# Minibinder mutations against a pentapeptide repeat-containing protein

The target is a pentapeptide repeat-containing protein from Pseudomonas.

Target sequence: MITLYFETGEAVQYSCDSFVGLNFNGASLHRAIFQGLDVSNANFANANLRNAIFDFAILSGSCMSNAALMNATLTCAKMEGVDLSGAIAVGAVFAGANLSMSNLKNVDVRGACFKGANLCGANFLVEQIEESDLSGAQYDSETVWPNGFKPALHGAIKI

Starting binder sequence: LKEKVKNFLERQIGFINRVIKYVKKSKLSGEEKKKLIKKLRYYRKKFKKLLKELEKAKTEKEAKEIKKKGLEIDEKLQKVV

The two are predicted to dock like this:
């Protein structure tokens, strides 16, 4: 039995031994607290993750496609290979997150913060890239950018 | 508890700051920008006031009440953005 806590003080109990590989497809997870938890290979597709806290969480290999991530924080989260395609990440914080090899195709990144994030090998074909913060974000020759975008002019660092 | 409530309030302020920044760069009309930014500044002020109240809070009950007020303000903010 594991318990998920919410900033409201509410809690939900799951009849399993870990969050790893759990299916949260379409789940109502508004303000859920995943801080520091191992949620690798979990399915968050279509989930409501508005205001959720993933700071320092392990999300490697998880699916977050079409998730609502407005004002979610994922500071320093390990997000290698995460599928974020089509998510709504308005105002979300990915500062210092490891997003290497992740898929961010069609993510709405207005007001999102990627300061110091690792974007090496990521598909960064996001929507509204000019309205995000890429200061200090790291990328490589495998990172895919929107046509005509010059990441170095926006403070990103090629490694 | 008090540190967790502080972090919650600071996250909402940070969110509002990031939204204001992108609204200023958006394709919205000047009047739409002004109206939206005014609403966002109103909510930011309310969160900053709660942060000051938290600094003076001496009990867990006081911190919980401040968190409850912050959650109520955030619910209204969600409808604006």
């Amino acid at each position: 039995m594991i318990t998920l806590y919410f900033e409201t003080g509410e809690a939900v109990q799951y009849s399993c031994d870990s969050f790893v590989g759990l299916n949260f497809n379409g789940a109502s997870l508004h303000r859920a607290i995943f801080q520091g938890l191992d949620v690798s290979n979990a399915n968050f597709a279509n989930a409501n993750l508005r205001n959720a806290i993933f700071d320092f969480a392990i999300l490697s290999g998880s699916c977050m496609s079409n998730a609502a991530l407005m004002n979610a924080t994922l500071t320093c989260a390990k997000m290698e290979g995460v599928d974020l395609s089509g998510a709504i990440a308005v105002g979300a914080v990915f500062a210092g997150a490891n997003l290497s090899m992740s898929n961010l195709k069609n993510v709405d990144v207005r007001g999102a913060c990627f300061k110091g994030a690792n974007l090496c090998g990521a598909n960064f074909l996001v929507e509204q890239i000019e309205e995000s913060d890429l200061s200090g974000a790291q990328y490589d020759s495998e990172t895919v950018w929107p046509n005509g975008f010059k990441p170095a002019l926006h403070g990103a660092i090629k490694i | 508890l008090k540190e967790k409530v502080k972090n919650f309030l600071e996250r909402q302020i940070g969110f509002i700051n990031r939204v204001i920044k992108y609204v200023k760069k958006s394709k919205l009309s000047g009047e739409e920008k002004k109206k939206l930014i005014k609403k966002l500044r109103y909510y930011r002020k309310k969160f900053k006031k709660l942060l000051k109240e938290l600094e003076k809070a001496k009990t867990e009950k006081e911190a919980k009440e401040i968190k409850k007020k912050g959650l109520e303000i955030d619910e209204k903010l969600q409808k604006v953005v």

All structures and outcomes here are model predictions, untested by experiment.

## Y22→M/Q78→K

What is the verdict on the binder mutations Y22→M/Q78→K?

Result: Predicted to be strongly detrimental relative to the parent sequence, meaning the best design so far. In the parent, Y22 on helix 1 rests against target V90, R110, G111 and E131, while Q78 on helix 3 hydrogen-bonds to target R50. The variant has no reliable binding pose, so neither mutation can be singled out.

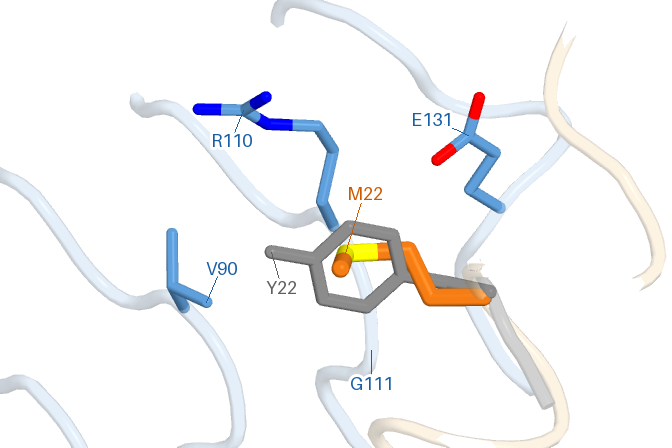
Y22→M beside target V90, R110, G111 and E131, with the old side chain gray, the new one orange and target residues blue. These views use one predicted model apiece and draw its polar contacts as dashes; only those that persist from model to model count as bonds in the text.

## Y22→Q/E75→W

Is Y22→Q/E75→W a favourable change for binding?

Result: No, it is predicted to be highly unfavourable. Glutamine replaces the broad ring at 22 with a flexible polar group, and tryptophan cannot make the salt bridge that joins E75, on helix 3, to target R31. Either loss could explain why no dependable pose emerges.

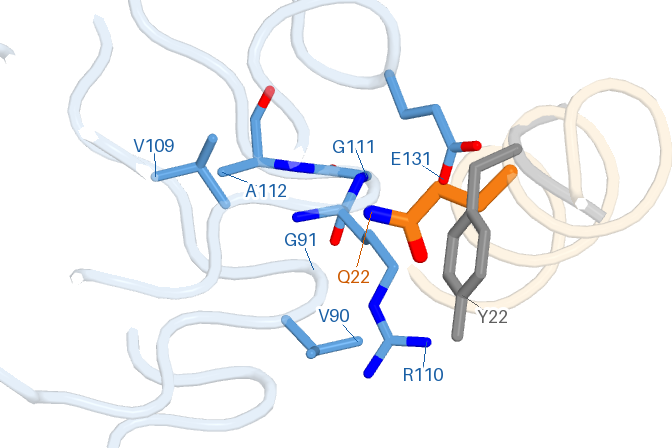
Y22→Q overlaid on the parent's pose, near target V90, R110, G111 and E131.

## K25→Y/K67→R/E75→K

What happens to binding if K25→Y/K67→R/E75→K is introduced?

Result: Predicted binding decreases. Position 25 on helix 1 only grazes target E131, before and after. On helix 3, K67 hydrogen-bonds to the backbone of target E7, whereas R67 merely brushes that region. K75 loses the salt bridge to target R31, and this charge reversal is a plausible cost. New contacts from binder F8 to target E7, and from binder R11 to the backbone of target N51 and N71, do not compensate.

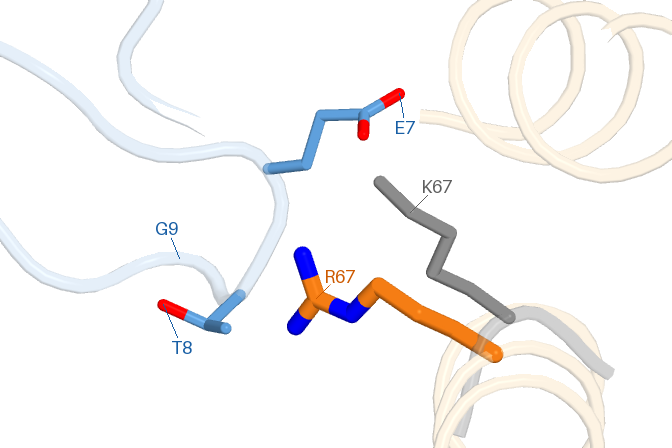
K67→R beside target E7, T8 and G9.

## K4→M/Q78→K

Which label fits K4→M/Q78→K: beneficial, detrimental or neutral?

Result: Detrimental by a wide margin, in the prediction. K4 on helix 1 has no lasting target contact to lose, while Q78 gives up its neutral amide beside target R50. Lysine might be repelled by that arginine in this sequence, but without a credible pose the cause stays uncertain.

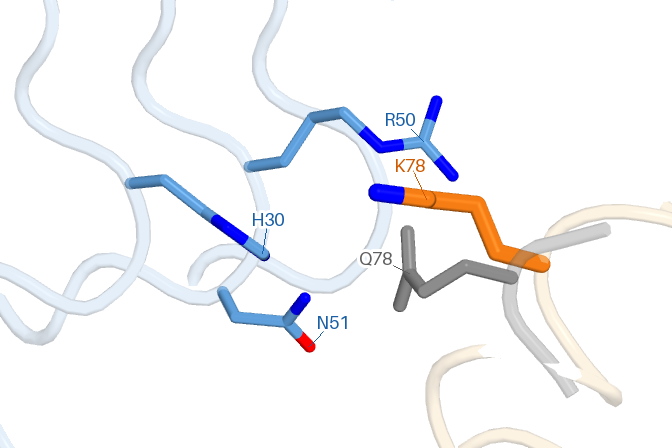
Q78→K beside target H30, R50 and N51.

## Y22→M/E75→D

Is Y22→M/E75→D tolerated without loss of affinity?

Result: Yes, predicted affinity is about unchanged, and the parent sequence stays. M22 still lies against target V90 and R110, though no longer G111 or E131. The shorter D75 keeps the salt bridge to target R31. Methionine can evidently stand in for the ring, which casts suspicion on Q78→K, or the pairing, in the first variant.

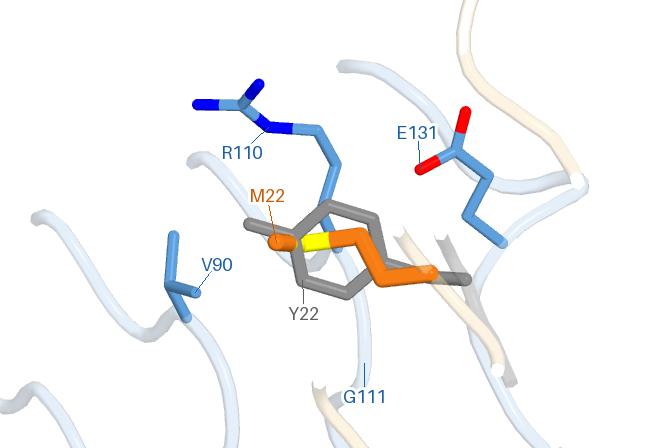
Y22→M beside target V90, R110, G111 and E131.

## F8→Y/R11→L

Will the target be bound less tightly after F8→Y/R11→L?

Result: Yes, far less tightly according to the model, which cannot place the binder with confidence. Both positions lie on helix 1. F8 only skims target E7, but R11 forms a salt bridge with it and leans on target I53. Leucine offers no charge, making that bridge the likelier loss, although the added hydroxyl at 8 may also matter.

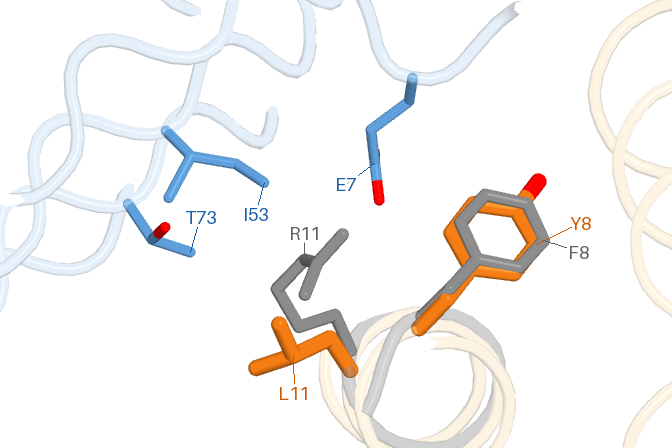
F8→Y/R11→L overlaid on the parent's pose, near target E7, I53 and T73.

## K4→M/N7→G/L71→F

How does K4→M/N7→G/L71→F fare?

Result: It is predicted to be beneficial and becomes the parent sequence. On helix 3, L71 touches only target R31, while F71 also reaches target E7 and T8. The larger, flat ring probably covers this surface better. M4 gains a faint contact with target E7, and binder position 7 stays uninvolved. The three mutations share the credit.

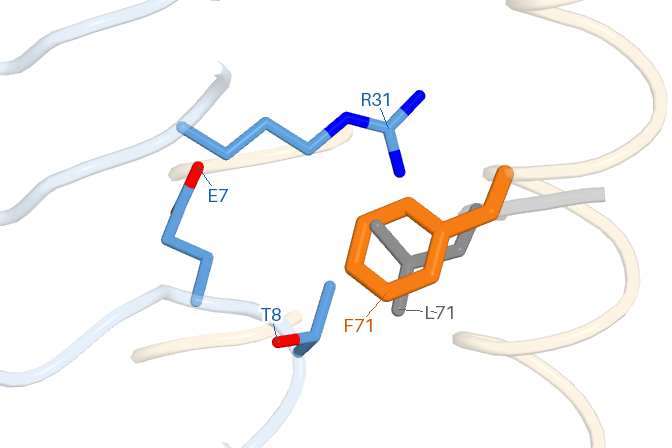
L71→F beside target E7, T8 and R31.

## S26→D/F71→Y

Does S26→D/F71→Y favour binding?

Result: No, the prediction is strongly unfavourable. S26, in the loop after helix 1, lies at the fringe of target E131, so aspartate brings two negative charges together. Y71 keeps its contacts with target T8 and R31 and trades packing on target E7 for a hydrogen bond to its backbone. Repulsion at 26 is a reasonable explanation, though the tyrosine is not cleared.

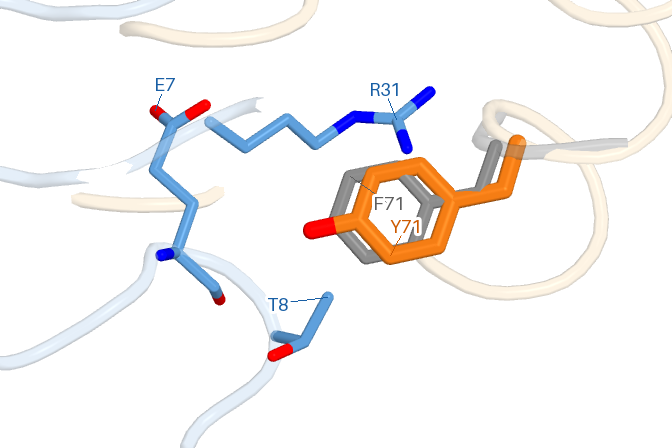
F71→Y beside target E7, T8 and R31.

## I16→V/K67→R

Suppose I16→V/K67→R is introduced. How does binding respond?

Result: Predicted binding increases, and this variant becomes the parent sequence. Position 16 on helix 1 makes no persistent target contact with either side chain, and R67 keeps the hydrogen bond to the backbone of target E7. Elsewhere, binder Q12 gains a hydrogen bond to target N51, while Q78 stops packing against target R50. These contacts do not clearly explain the gain.

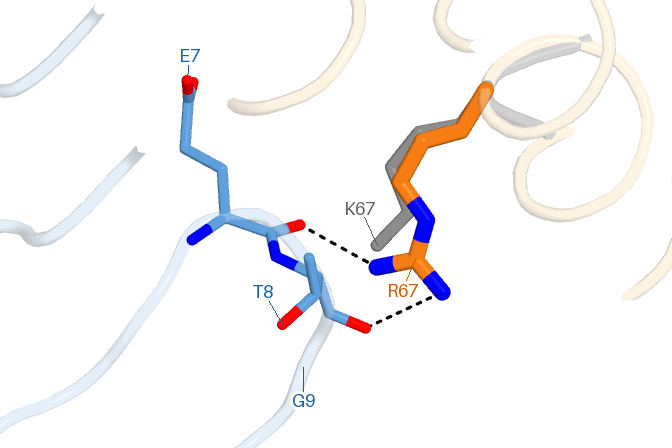
K67→R beside target E7, T8 and G9.

## Y22→M/E75→D in the updated parent

Is Y22→M/E75→D now beneficial, detrimental or neutral?

Result: Predicted to be roughly neutral, so it is not adopted. M22 covers target R110, G111 and E131 but misses V90. D75 forms a salt bridge with target R31, which E75 does not hold in this parent, while binder Q12 loses its bond to target N51. The gains and losses may cancel.

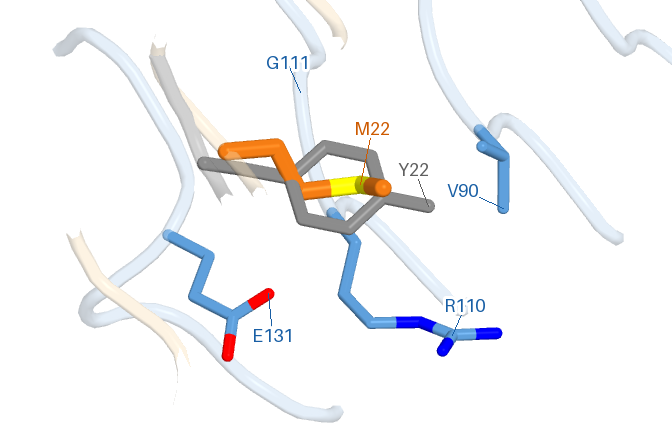
Y22→M beside target V90, R110, G111 and E131.

## F15→W/Q78→M/V81→T

Can the binder take F15→W/Q78→M/V81→T without losing affinity?

Result: No, predicted affinity falls sharply. F15 on helix 1 sits against target M70, N71 and G91, and the bulkier tryptophan loses M70. At the binder's tail, polar T81 gives up valine's light contact with target M70 and V90. M78 settles against target R50, but binder Q12 lets go of target N51. Poorer nonpolar coverage of M70 may contribute to the drop.

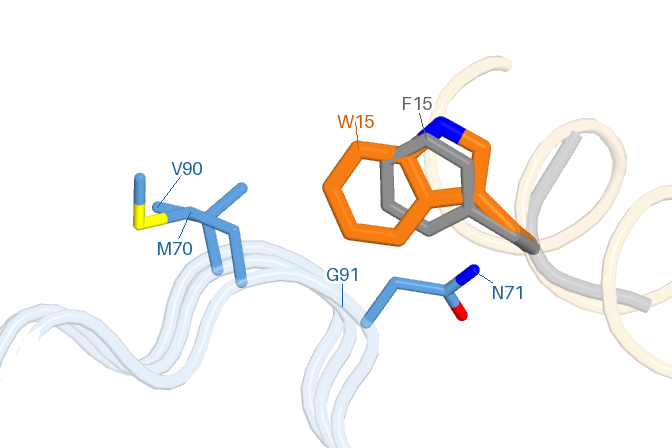
F15→W beside target M70, N71, V90 and G91.

## Q12→K/F15→I/R18→G

Does Q12→K/F15→I/R18→G loosen the binder's hold?

Result: Yes, greatly in the model, which finds no trustworthy pose. In the parent, Q12 hydrogen-bonds to target N51 and N71. R18 bonds to target N71 and the G91 backbone and rests on target V93. The variant alters both, along with the F15 ring between them, so it probably dismantles the middle of helix 1's binding face.

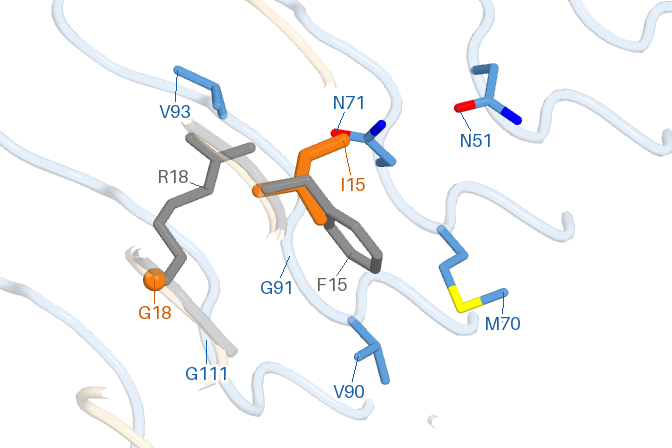
F15→I/R18→G overlaid on the parent's pose, near target M70, N71, G91 and V93.

## Y22→F/R67→K

What is the verdict on Y22→F/R67→K?

Result: Predicted to be detrimental. F22 keeps all of tyrosine's packing partners, and K67 still bonds to the backbone of target E7. The visible loss lies elsewhere, between binder Q12 and target N51. That bond also disappears in a neutral variant, so the contacts leave this outcome largely unexplained.

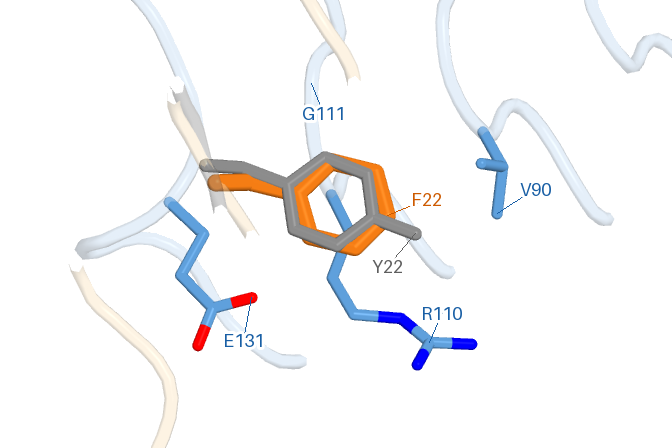
Y22→F beside target V90, R110, G111 and E131.

## M4→R/Q12→N/D74→N

Would M4→R/Q12→N/D74→N be a favourable change?

Result: No, it is predicted to be very unfavourable, with no convincing pose. Arginine replaces the methionine that now packs against target E7. Asparagine at 12 is one carbon shorter than glutamine and may fall short of target N51 and N71. On helix 3, N74 lacks the charge for D74's salt bridge to target R31. Any of these could be responsible.

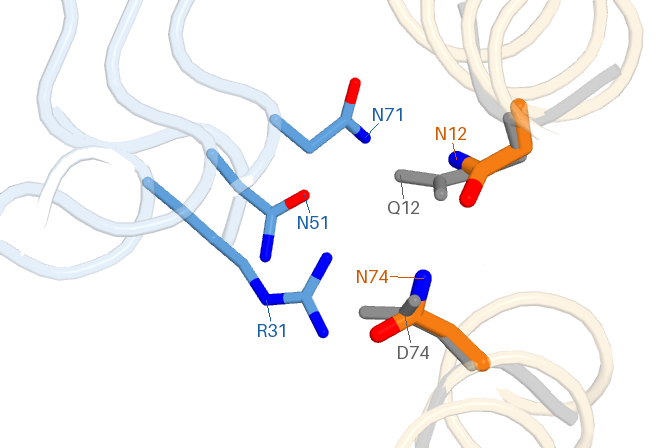
Q12→N/D74→N overlaid on the parent's pose, near target R31, N51 and N71.

## F8→Y/R18→V

What does F8→Y/R18→V do to binding?

Result: Predicted binding decreases steeply, and the pose becomes uncertain. F8 only brushes target E7 and R31. Valine at 18 has neither arginine's reach nor its hydrogen-bond donors for target N71 and G91, a likely cost. However, both variants carrying F8→Y fare badly, so that mutation remains a suspect too.

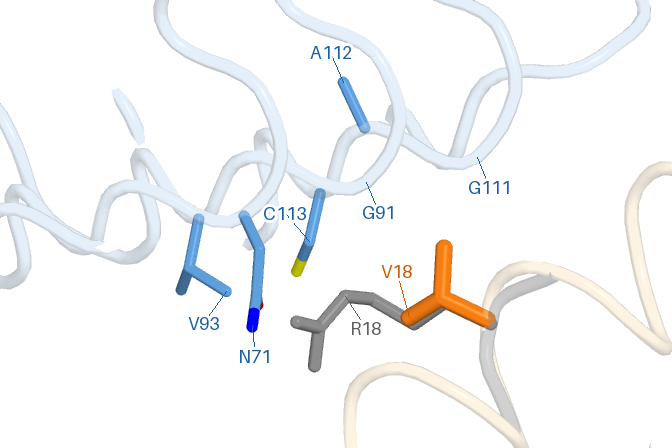
R18→V overlaid on the parent's pose, near target N71, G91 and V93.

## L36→K/Q78→K

Should L36→K/Q78→K be labelled beneficial, detrimental or neutral?

Result: Beneficial, as predicted, and it becomes the parent sequence. Position 36 on helix 2 stays out of steady contact with the target. Q78 only skirts target R50, N51 and M70, whereas K78 packs against R50 despite their like charges. Binder D74 and E75 gain salt bridges to R50, perhaps offsetting the repulsion, and V81 closes onto target M70. The binder's Q12 loses target N51, and its F71 loses target E7. Given the earlier Q78→K variants, the value of lysine here appears to depend on the surrounding sequence.

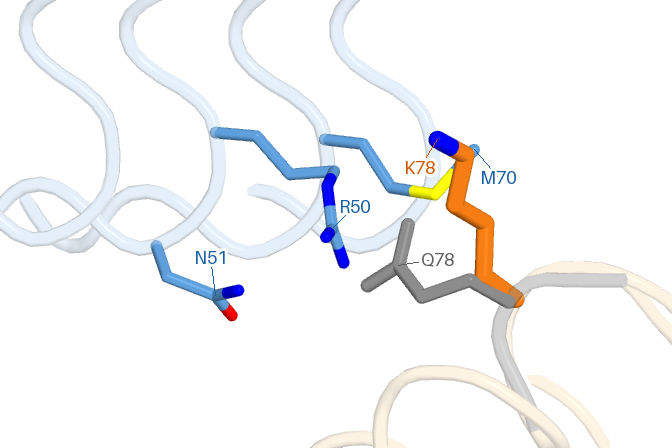
Q78→K beside target R50, N51 and M70.

## R67→K/F71→L

Is affinity preserved after R67→K/F71→L?

Result: No, much of the predicted affinity is lost. R67 hydrogen-bonds to the backbone of target E7 and T8, but lysine reaches only E7. F71 packs against target T8 and R31, but leucine keeps only R31. Binder M4 also loses target E7, and D74 loses its hydrogen bond to target N51. Together, arginine's branched tip and the aromatic ring seem to secure the target's E7–T8 loop.

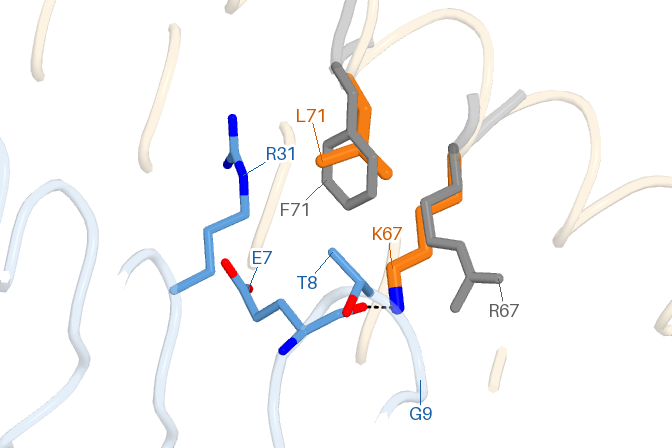
R67→K/F71→L beside target E7, T8, G9 and R31.

## M4→E/Q12→R

Is the target held less tightly after M4→E/Q12→R?

Result: Yes, much less tightly in the prediction, with no reliable pose. Glutamate at 4 would put a negative charge where methionine touches the acidic target E7. Arginine at 12 is longer than the glutamine bonded to target N71, and its side chain cannot accept a hydrogen bond. Either mismatch could be the cause.

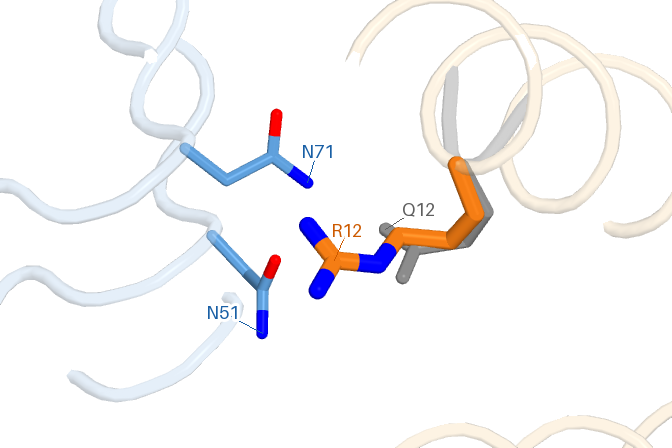
Q12→R overlaid on the parent's pose, near target N51 and N71.

## The best design and what this target favors

The best design carries K4→M/N7→G/I16→V/L36→K/K67→R/L71→F/Q78→K. It is predicted to bind far better than the starting binder, with a confidently modelled interface.

Final binder sequence: LKEMVKGFLERQIGFVNRVIKYVKKSKLSGEEKKKKIKKLRYYRKKFKKLLKELEKAKTEKEAKEIRKKGFEIDEKLKKVV

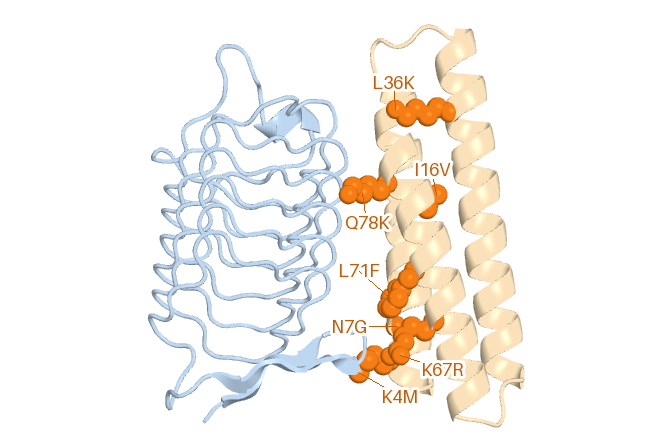
The whole final complex, with the target pale blue, the binder pale orange and side chains that differ from the start as orange spheres.

The predictions favor two helices lying across the target's loops, though every variant combines mutations, so individual preferences are inferences. On binder helix 1, they favor nonpolar M4 and positive R11 at target E7, the Q12 amide at target N71, the F15 ring over target M70, N71 and G91, and R18 donating hydrogen bonds to target N71 and G91. Position 22 suits a large packing side chain near target V90 and R110: tyrosine, or methionine when paired with D75.

On helix 3, they favor R67 and F71 together at the target's E7–T8 loop, and acids at 74 and 75 facing target R31 and R50. K78 is favored only in the later sequence, alongside K36, and nonpolar V81 adds coverage of target M70.

The predictions argue against placing an acid near target E7 or E131, removing the charges at binder positions 11, 18, 74 or 75, and replacing binder F8, Q12 or F15.